# Fitting a nanobody to a hydrogenase system regulator

A phenylalanine sits in a loop of the target, just past the end of a helix, offering an aromatic ring amid mostly charged and polar neighbors. The target is the iron-only hydrogenase system regulator from Bacillota, possibly just one domain of it, and the binder is a 112-residue nanobody.

Target sequence: MKSSVISLVLDKRTEDAPDVQEVLTRNGCLIRVRLGVHDVKGCSDNGLIILVVEGDETEIQSFIDDLKQFPRVRVNHMDL

Starting nanobody: EVQLVESGGGLVQAGGSLRLSCVASGIILSLGATAWYRQPPGNERDWVATIYKTKTQYADSVKGRFTVSRDNAKNTLYLQMNSLEPEDTATYYCWDGKKQIWGQGTLVTVSS

This is the structural model for those sequences.
């Protein structure tokens, strides 16, 4: 059992969010917390998603790798 | 053994066209995102185009000139490059997102 925080920055949110959401949905059992952050000055085409995930280390890594498939999505994570 | 092999690079005049191929073995390209990147001489590797499922996406610098496609039966990724410009000169790399692997690259030189 491993816990991690994952940050996703979507540089082209409206174009890429559907594909990112599909990956999140496929891995829903790992996700304990999901926070979405919107631009303070209105709805920009940038997006930030913060995830707290918990599960098997291999499953978490596979989830992170799936997210890294999107070139305009910047993925970072921190193990807890 | 997982491998991506690019081909089709070469010398072409400005305004010309070229088609790159990337044949995959040991991995099924249709299972994830697959992409073309390019590295201009002395510069960092830049994203060019991605195909994920049936959706295609392009860097602004190539949009309308380049077309990415994938033949799932041949497990091959293609890049059709039209209206080539000297700034398109680079080594072009095939990338598989599911396995996070790169091909060896194929050099494209566009002369003025």
């Amino acid at each position: 059992m491993k816990s991690s925080v994952i940050s996703l920055v979507l540089d082209k949110r409206t174009e890429d969010a559907p594909d990112v959401q599909e990956v999140l949905t496929r891995n829903g059992c790992l996700i304990r917390v999901r926070l979405g952050v919107h631009d303070v000055k209105g709805c920009s085409d940038n997006g930030l998603i913060i995830l707290v995930v918990e599960g098997d280390e291999t499953e978490i890594q596979s989830f992170i790798d799936d997210l890294k498939q999107f070139p305009r999505v910047r993925v970072n994570h921190m193990d807890l | 053994e997982v491998q991506l092999v690019e081909s089709g690079g070469g010398l072409v005049q400005a305004g010309g066209s070229l088609r790159l191929s990337c044949v995959a073995s040991g991995i099924i390209l249709s299972l994830g995102a697959t992409a073309w990147y390019r590295q201009p001489p002395g510069n960092e590797r830049d994203w060019v185009a991605t195909i994920y499922k049936t959706k295609t996406q392009y860097a602004d610098s190539v949009k309308g000139r380049f077309t990415v496609s994938r033949d799932n039966a041949k497990n091959t990724l293609y890049l059709q490059m039209n209206s080539l410009e000297p700034e398109d000169t680079a080594t072009y790399y095939c990338w598989d997102g599911k396995k996070q692997i790169w091909g060896q690259g194929t050099l494209v030189t566009v002369s003025s």

Numbering is sequential along each chain and follows no antibody scheme. All structures here, and every shift in binding, come from computation with no measurement to confirm them.

That ring belongs to the target's Phe70, which is followed by Pro71 and Arg72. One helical stretch of the site carries Glu15, Asp16, Pro18, Asp19, Glu22 and Arg26, and another carries Asp65, Asp66, Lys68 and Gln69. The nanobody's CDR2 loop faces mainly the first, while CDR1 and CDR3 face mainly the second. Each candidate is made from the working design, the best so far, and compared with it.

## The helices and the CDR loops

The first candidate combines Y52W in CDR2 with G97M in CDR3, and the result is a large predicted loss. In the working design, the binder's Tyr52 rests against the target's Asp19 and Phe70 and hydrogen-bonds to Glu22, while the binder's Gly97 only grazes Asp65 and Gln69. The candidate cannot be placed reliably on the target. Both changes add bulk and one removes a hydroxyl, but their effects cannot be separated.

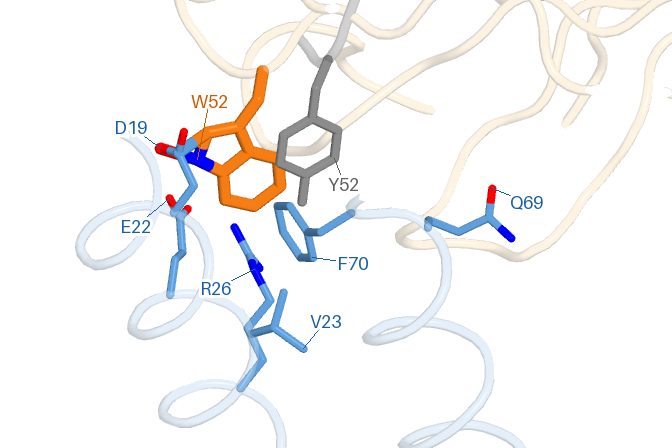
Y52W near the target's Asp19, Glu22, Arg26 and Phe70, with the old side chain gray, the new one orange and target residues blue. Throughout, dashed lines are the polar contacts of just the one model drawn; the text goes by what most predictions agree on, which may be fewer bonds.

A33Y, in CDR1, is computed to be unfavorable. The binder's Ala33 lies against the target's Gln69 and forms a backbone hydrogen bond with it. With tyrosine, the binding geometry becomes uncertain. Backbone bonding requires a close approach, which a large ring may obstruct.

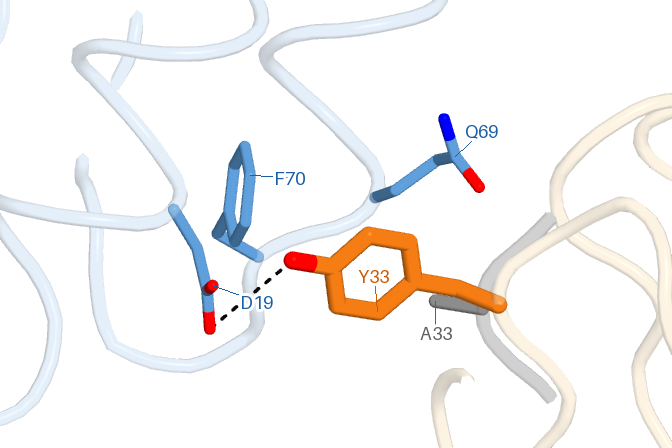
A33Y beside the target's Asp19, Gln69 and Phe70.

Q57R, in CDR2, leaves predicted binding about level. The binder's Gln57 hydrogen-bonds to the target's Asp16. Arginine makes this a salt bridge and also bonds to the backbone of Glu15, but the binder's Lys55 loses its own bond to that backbone. The arginine also presses against the target's like-charged Arg72, so benefits and costs may cancel. Gln57 stays.

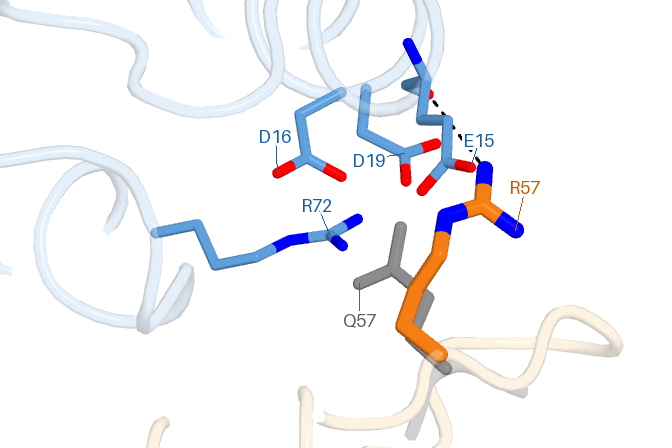
Q57R among the target's Glu15, Asp16, Asp19 and Arg72.

Pairing K53D in CDR2 with K98H in CDR3 is computed to be strongly unfavorable. The binder's Lys53 forms a salt bridge with the target's Glu22, and its Lys98 forms one with Asp66, although it lies near the positive Arg26. No dependable pose emerges for the candidate. Aspartate reverses a charge and histidine is mostly neutral, so both bridges are probably compromised, though neither change can be blamed individually.

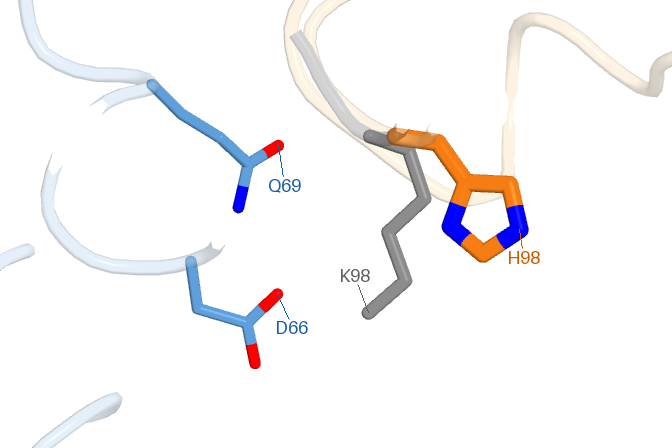
K98H, overlaid on the earlier design's pose, with the target's Asp66 and Gln69.

K53Y alone brings a predicted loss. The binder's Lys53 gives up its charge pairing with the target's Glu22, and the model no longer settles on a clear arrangement. Tyrosine can donate a hydrogen bond but is uncharged, which suggests that a positive group matters here.

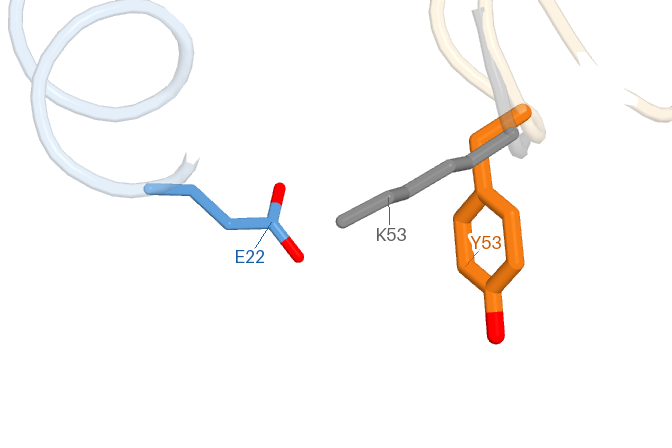
K53Y opposite the target's Glu22.

## The rim and center of the interface

With Y58N in CDR2, the prediction hardly moves. The binder's Tyr58 only brushes the target's Arg72, and asparagine does the same. The ring apparently contributes little at this edge, and the working design is retained.

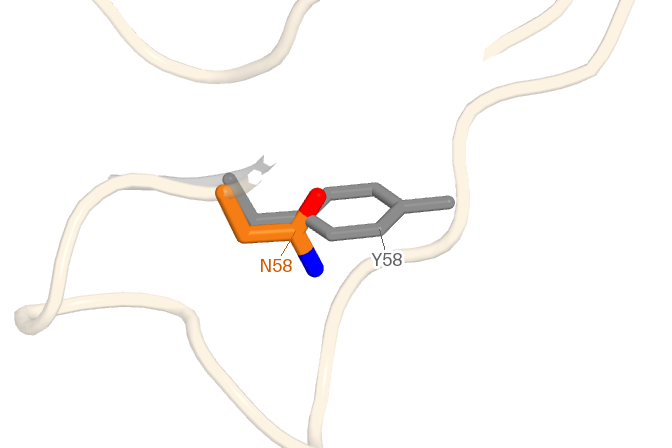
Y58N, with no target residue close enough to be drawn.

A large predicted loss follows Q100E in CDR3. The binder's Gln100 makes only glancing contact with the target's Asp65, Lys68 and Gln69, and the glutamate version has no trustworthy pose. Such light contacts do not explain the size of the effect. Since the two side chains have almost the same shape, repulsion from Asp65 and nearby Asp66 is a plausible cause.

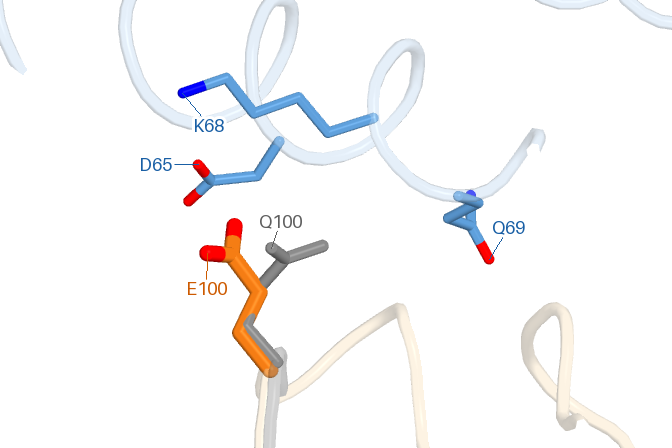
Q100E, superimposed on the earlier design's pose, near the target's Asp65, Lys68 and Gln69.

Y52S is computed to be highly unfavorable. Serine keeps a hydroxyl but lacks the ring with which the binder's Tyr52 meets the target's Asp19 and Phe70, and it is probably too short to reach Glu22. The candidate's placement is unresolved, consistent with the loss of a central anchor.

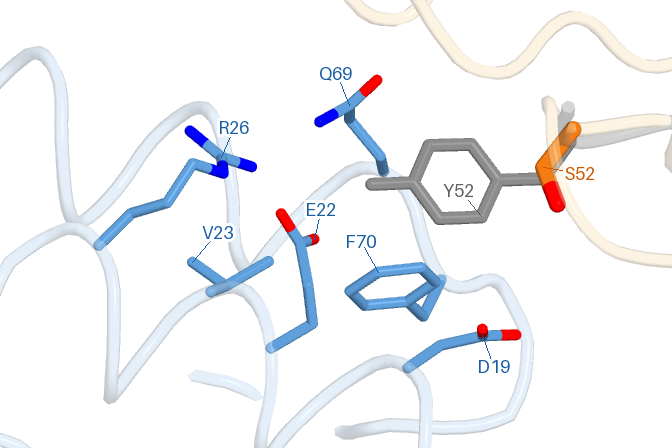
Y52S, laid onto the earlier design's pose, with the target's Asp19, Glu22, Arg26 and Phe70.

Together, A33W and Q100S give a steep predicted loss. The first replaces the binder's snug alanine against the target's Gln69, and the second shortens a side chain that skims Asp65, Lys68 and Gln69. No convincing complex is found. Crowding by tryptophan would agree with the A33Y result, but the serine may contribute too.

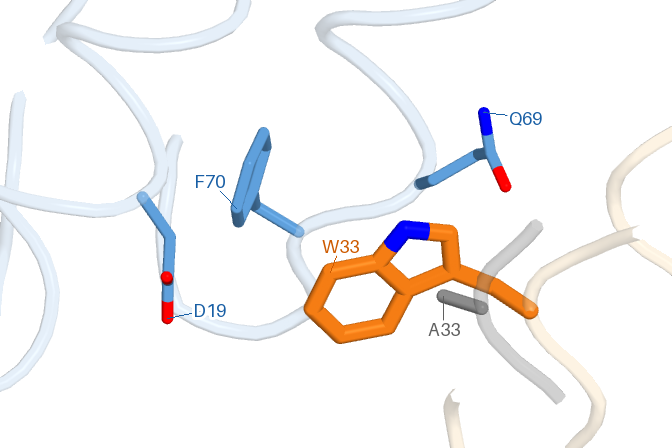
A33W next to the target's Asp19, Gln69 and Phe70.

## CDR2 and the acidic helix

For Y52F, the outcome is a predicted loss. The binder's new phenylalanine still lies against the target's Asp19 and Phe70, but the hydrogen bond to Glu22 disappears with the hydroxyl. Serine's loss is larger, which suggests that the ring holds the pose and the hydroxyl adds to its grip.

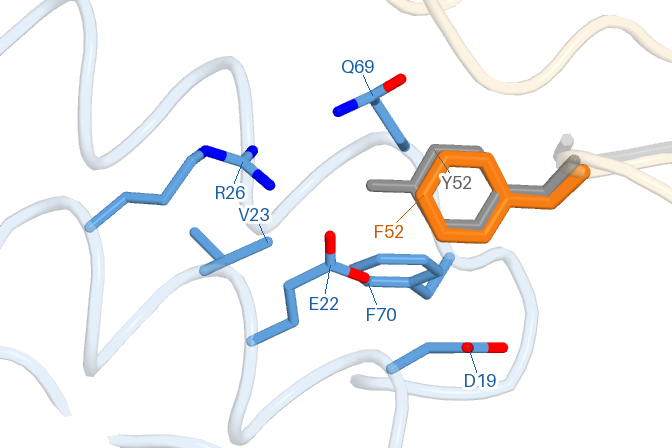
Y52F with the target's Asp19, Glu22, Arg26 and Phe70 around it.

Y58G is computed to be roughly neutral. The faint contact between the binder's Tyr58 and the target's Arg72 goes, and glycine touches nothing consistently. As with asparagine, this side chain seems dispensable for predicted binding, but removing it offers no advantage, so Tyr58 remains.

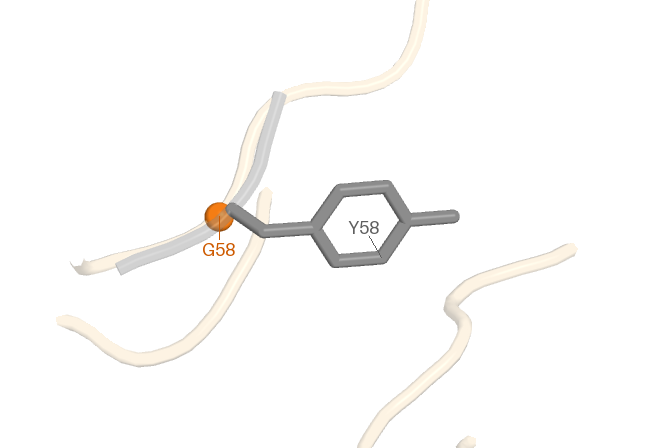
Y58G, which has no target residue near enough to show.

Q57D makes little predicted difference. In place of the hydrogen bond from the binder's Gln57 to the target's Asp16, aspartate leans on Arg72 and forms a salt bridge with it, while sitting near the negative Glu15 and Asp16. The binder's Lys55 gains a bridge to Asp16 but also approaches Arg72. Either charge at position 57 seems to meet both attraction and repulsion, and this change is not kept.

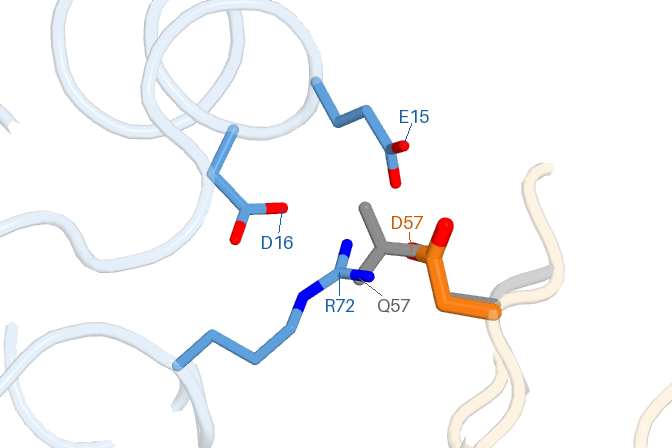
Q57D with the target's Glu15, Asp16 and Arg72.

K55R is computed to be favorable. The binder's Lys55 has a salt bridge to the target's Asp19 and a hydrogen bond to the backbone of Glu15. Arginine keeps the bridge, gives up the backbone bond and settles against Pro18, a surface that may suit its broad, flat end.

The neighbors adjust as well. The binder's Tyr52 gains a hydrogen bond to the target's Arg26, its Lys53 nestles against Glu22, and its Gln57 switches from bonding with Asp16 to bonding with the Glu15 backbone. The benefit may therefore be spread across the loop. This candidate becomes the working design.

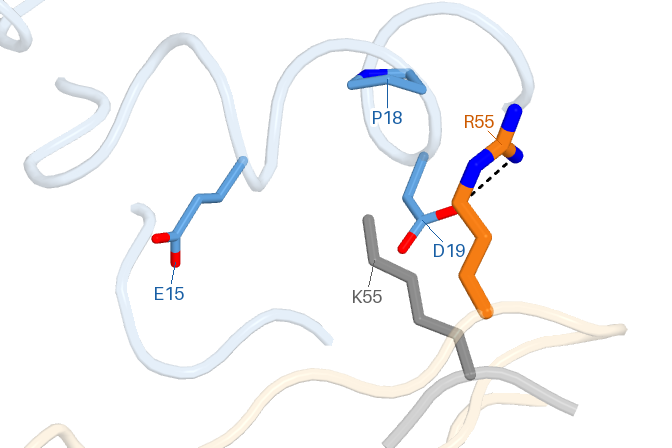
K55R alongside the target's Glu15, Pro18 and Asp19.

Making K53R and Q57H together yields a predicted gain. At the binder's position 53, arginine preserves the salt bridge to the target's Glu22, though it loses lysine's close packing there and comes near Arg26. At position 57, histidine lies against Glu15 as glutamine does, but hydrogen-bonds to Asp19 instead of the Glu15 backbone. A mostly neutral hydrogen-bonding ring may suit this spot of mixed charges. Neither change is tested alone, so the credit belongs to the pair, and both are carried forward.

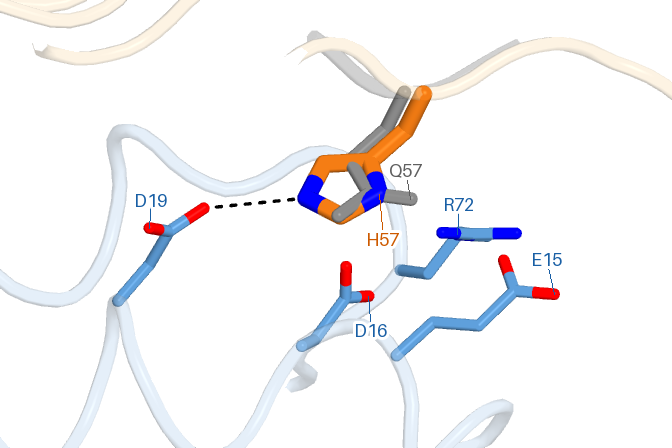
Q57H amid the target's Glu15, Asp16, Asp19 and Arg72.

## CDR3 and the helix bearing Gln69

Q100K produces a predicted gain. Whereas the binder's Gln100 now just skims the target's Asp65 and Lys68, lysine hydrogen-bonds to the Asp65 backbone and lies along Lys68. Its long chain and terminal amine appear to supply both packing and a donor. Given the glutamate result, positive charge may also help near these aspartates, although no salt bridge appears. Lys100 joins the working design.

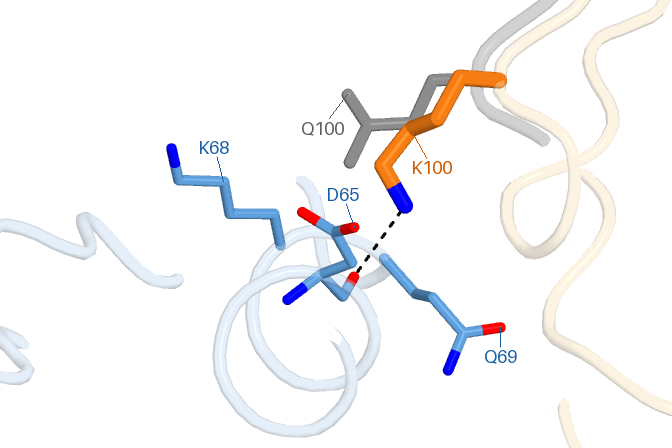
Q100K by the target's Asp65, Lys68 and Gln69.

G97L is computed to be strongly unfavorable. The binder's Gly97 hardly reaches the target's Gln69, whereas leucine presses on both Lys68 and Gln69. However, the binder's Trp95 loses contact with Gln69 and its Lys100 loses the bond to the Asp65 backbone. Its Lys98 also moves away from Arg26, a relief that does not appear to compensate. Leucine may wedge CDR3 out of place, or the loop may need glycine's flexibility. Either reading fits the earlier candidate containing G97M, and Gly97 stays.

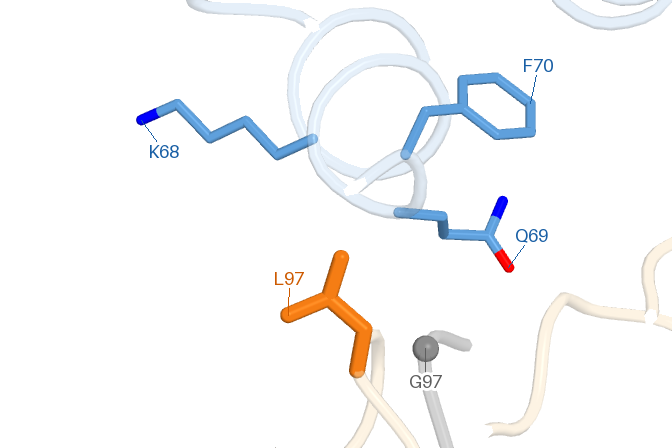
G97L facing the target's Lys68, Gln69 and Phe70.

## The whole interface

The best design overall carries K53R, K55R, Q57H and Q100K. It has a confidently modelled interface and shows a large predicted gain over the starting nanobody.

Final nanobody: EVQLVESGGGLVQAGGSLRLSCVASGIILSLGATAWYRQPPGNERDWVATIYRTRTHYADSVKGRFTVSRDNAKNTLYLQMNSLEPEDTATYYCWDGKKKIWGQGTLVTVSS

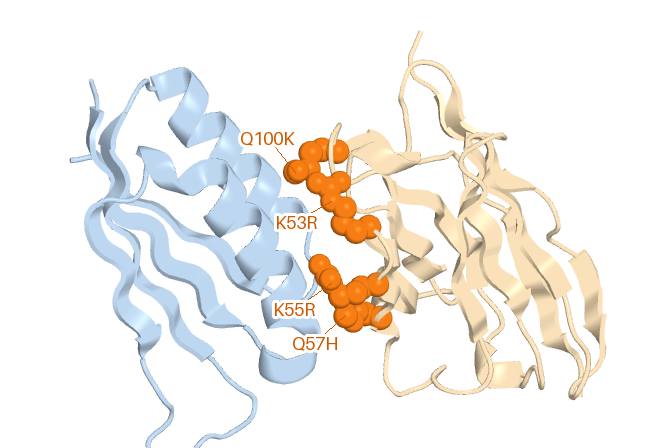
The whole final complex, with the target pale blue, the binder pale orange and side chains that differ from the start as orange spheres.

The predictions favor a tyrosine at binder position 52, with its ring against the target's Asp19 and Phe70 and its hydroxyl bonding to Glu22 and Arg26. Around it, they favor positive side chains for the acidic helix: lysine or arginine at 53 for Glu22, and arginine at 55 for Asp19 and Pro18. Position 57 is tolerant, with histidine favored in combination with Arg53, and position 58 matters little. In CDR3, lysine at 100 suits the target's Asp65 backbone and Lys68.

The binder's Lys98 bridges to the target's Asp66 and Trp95 rests on Gln69. In the framework, Trp47 covers the target's Pro71 and Arg72, and Lys63 pairs with Glu15. These residues support the modelled interface, but none is tested individually.

Near the target's Gln69, the predictions favor keeping the binder small, with alanine at 33 and glycine at 97. They argue against bulk at those positions, removing the ring or hydroxyl at 52, giving up the positive charge at 53, and placing an acid at 100.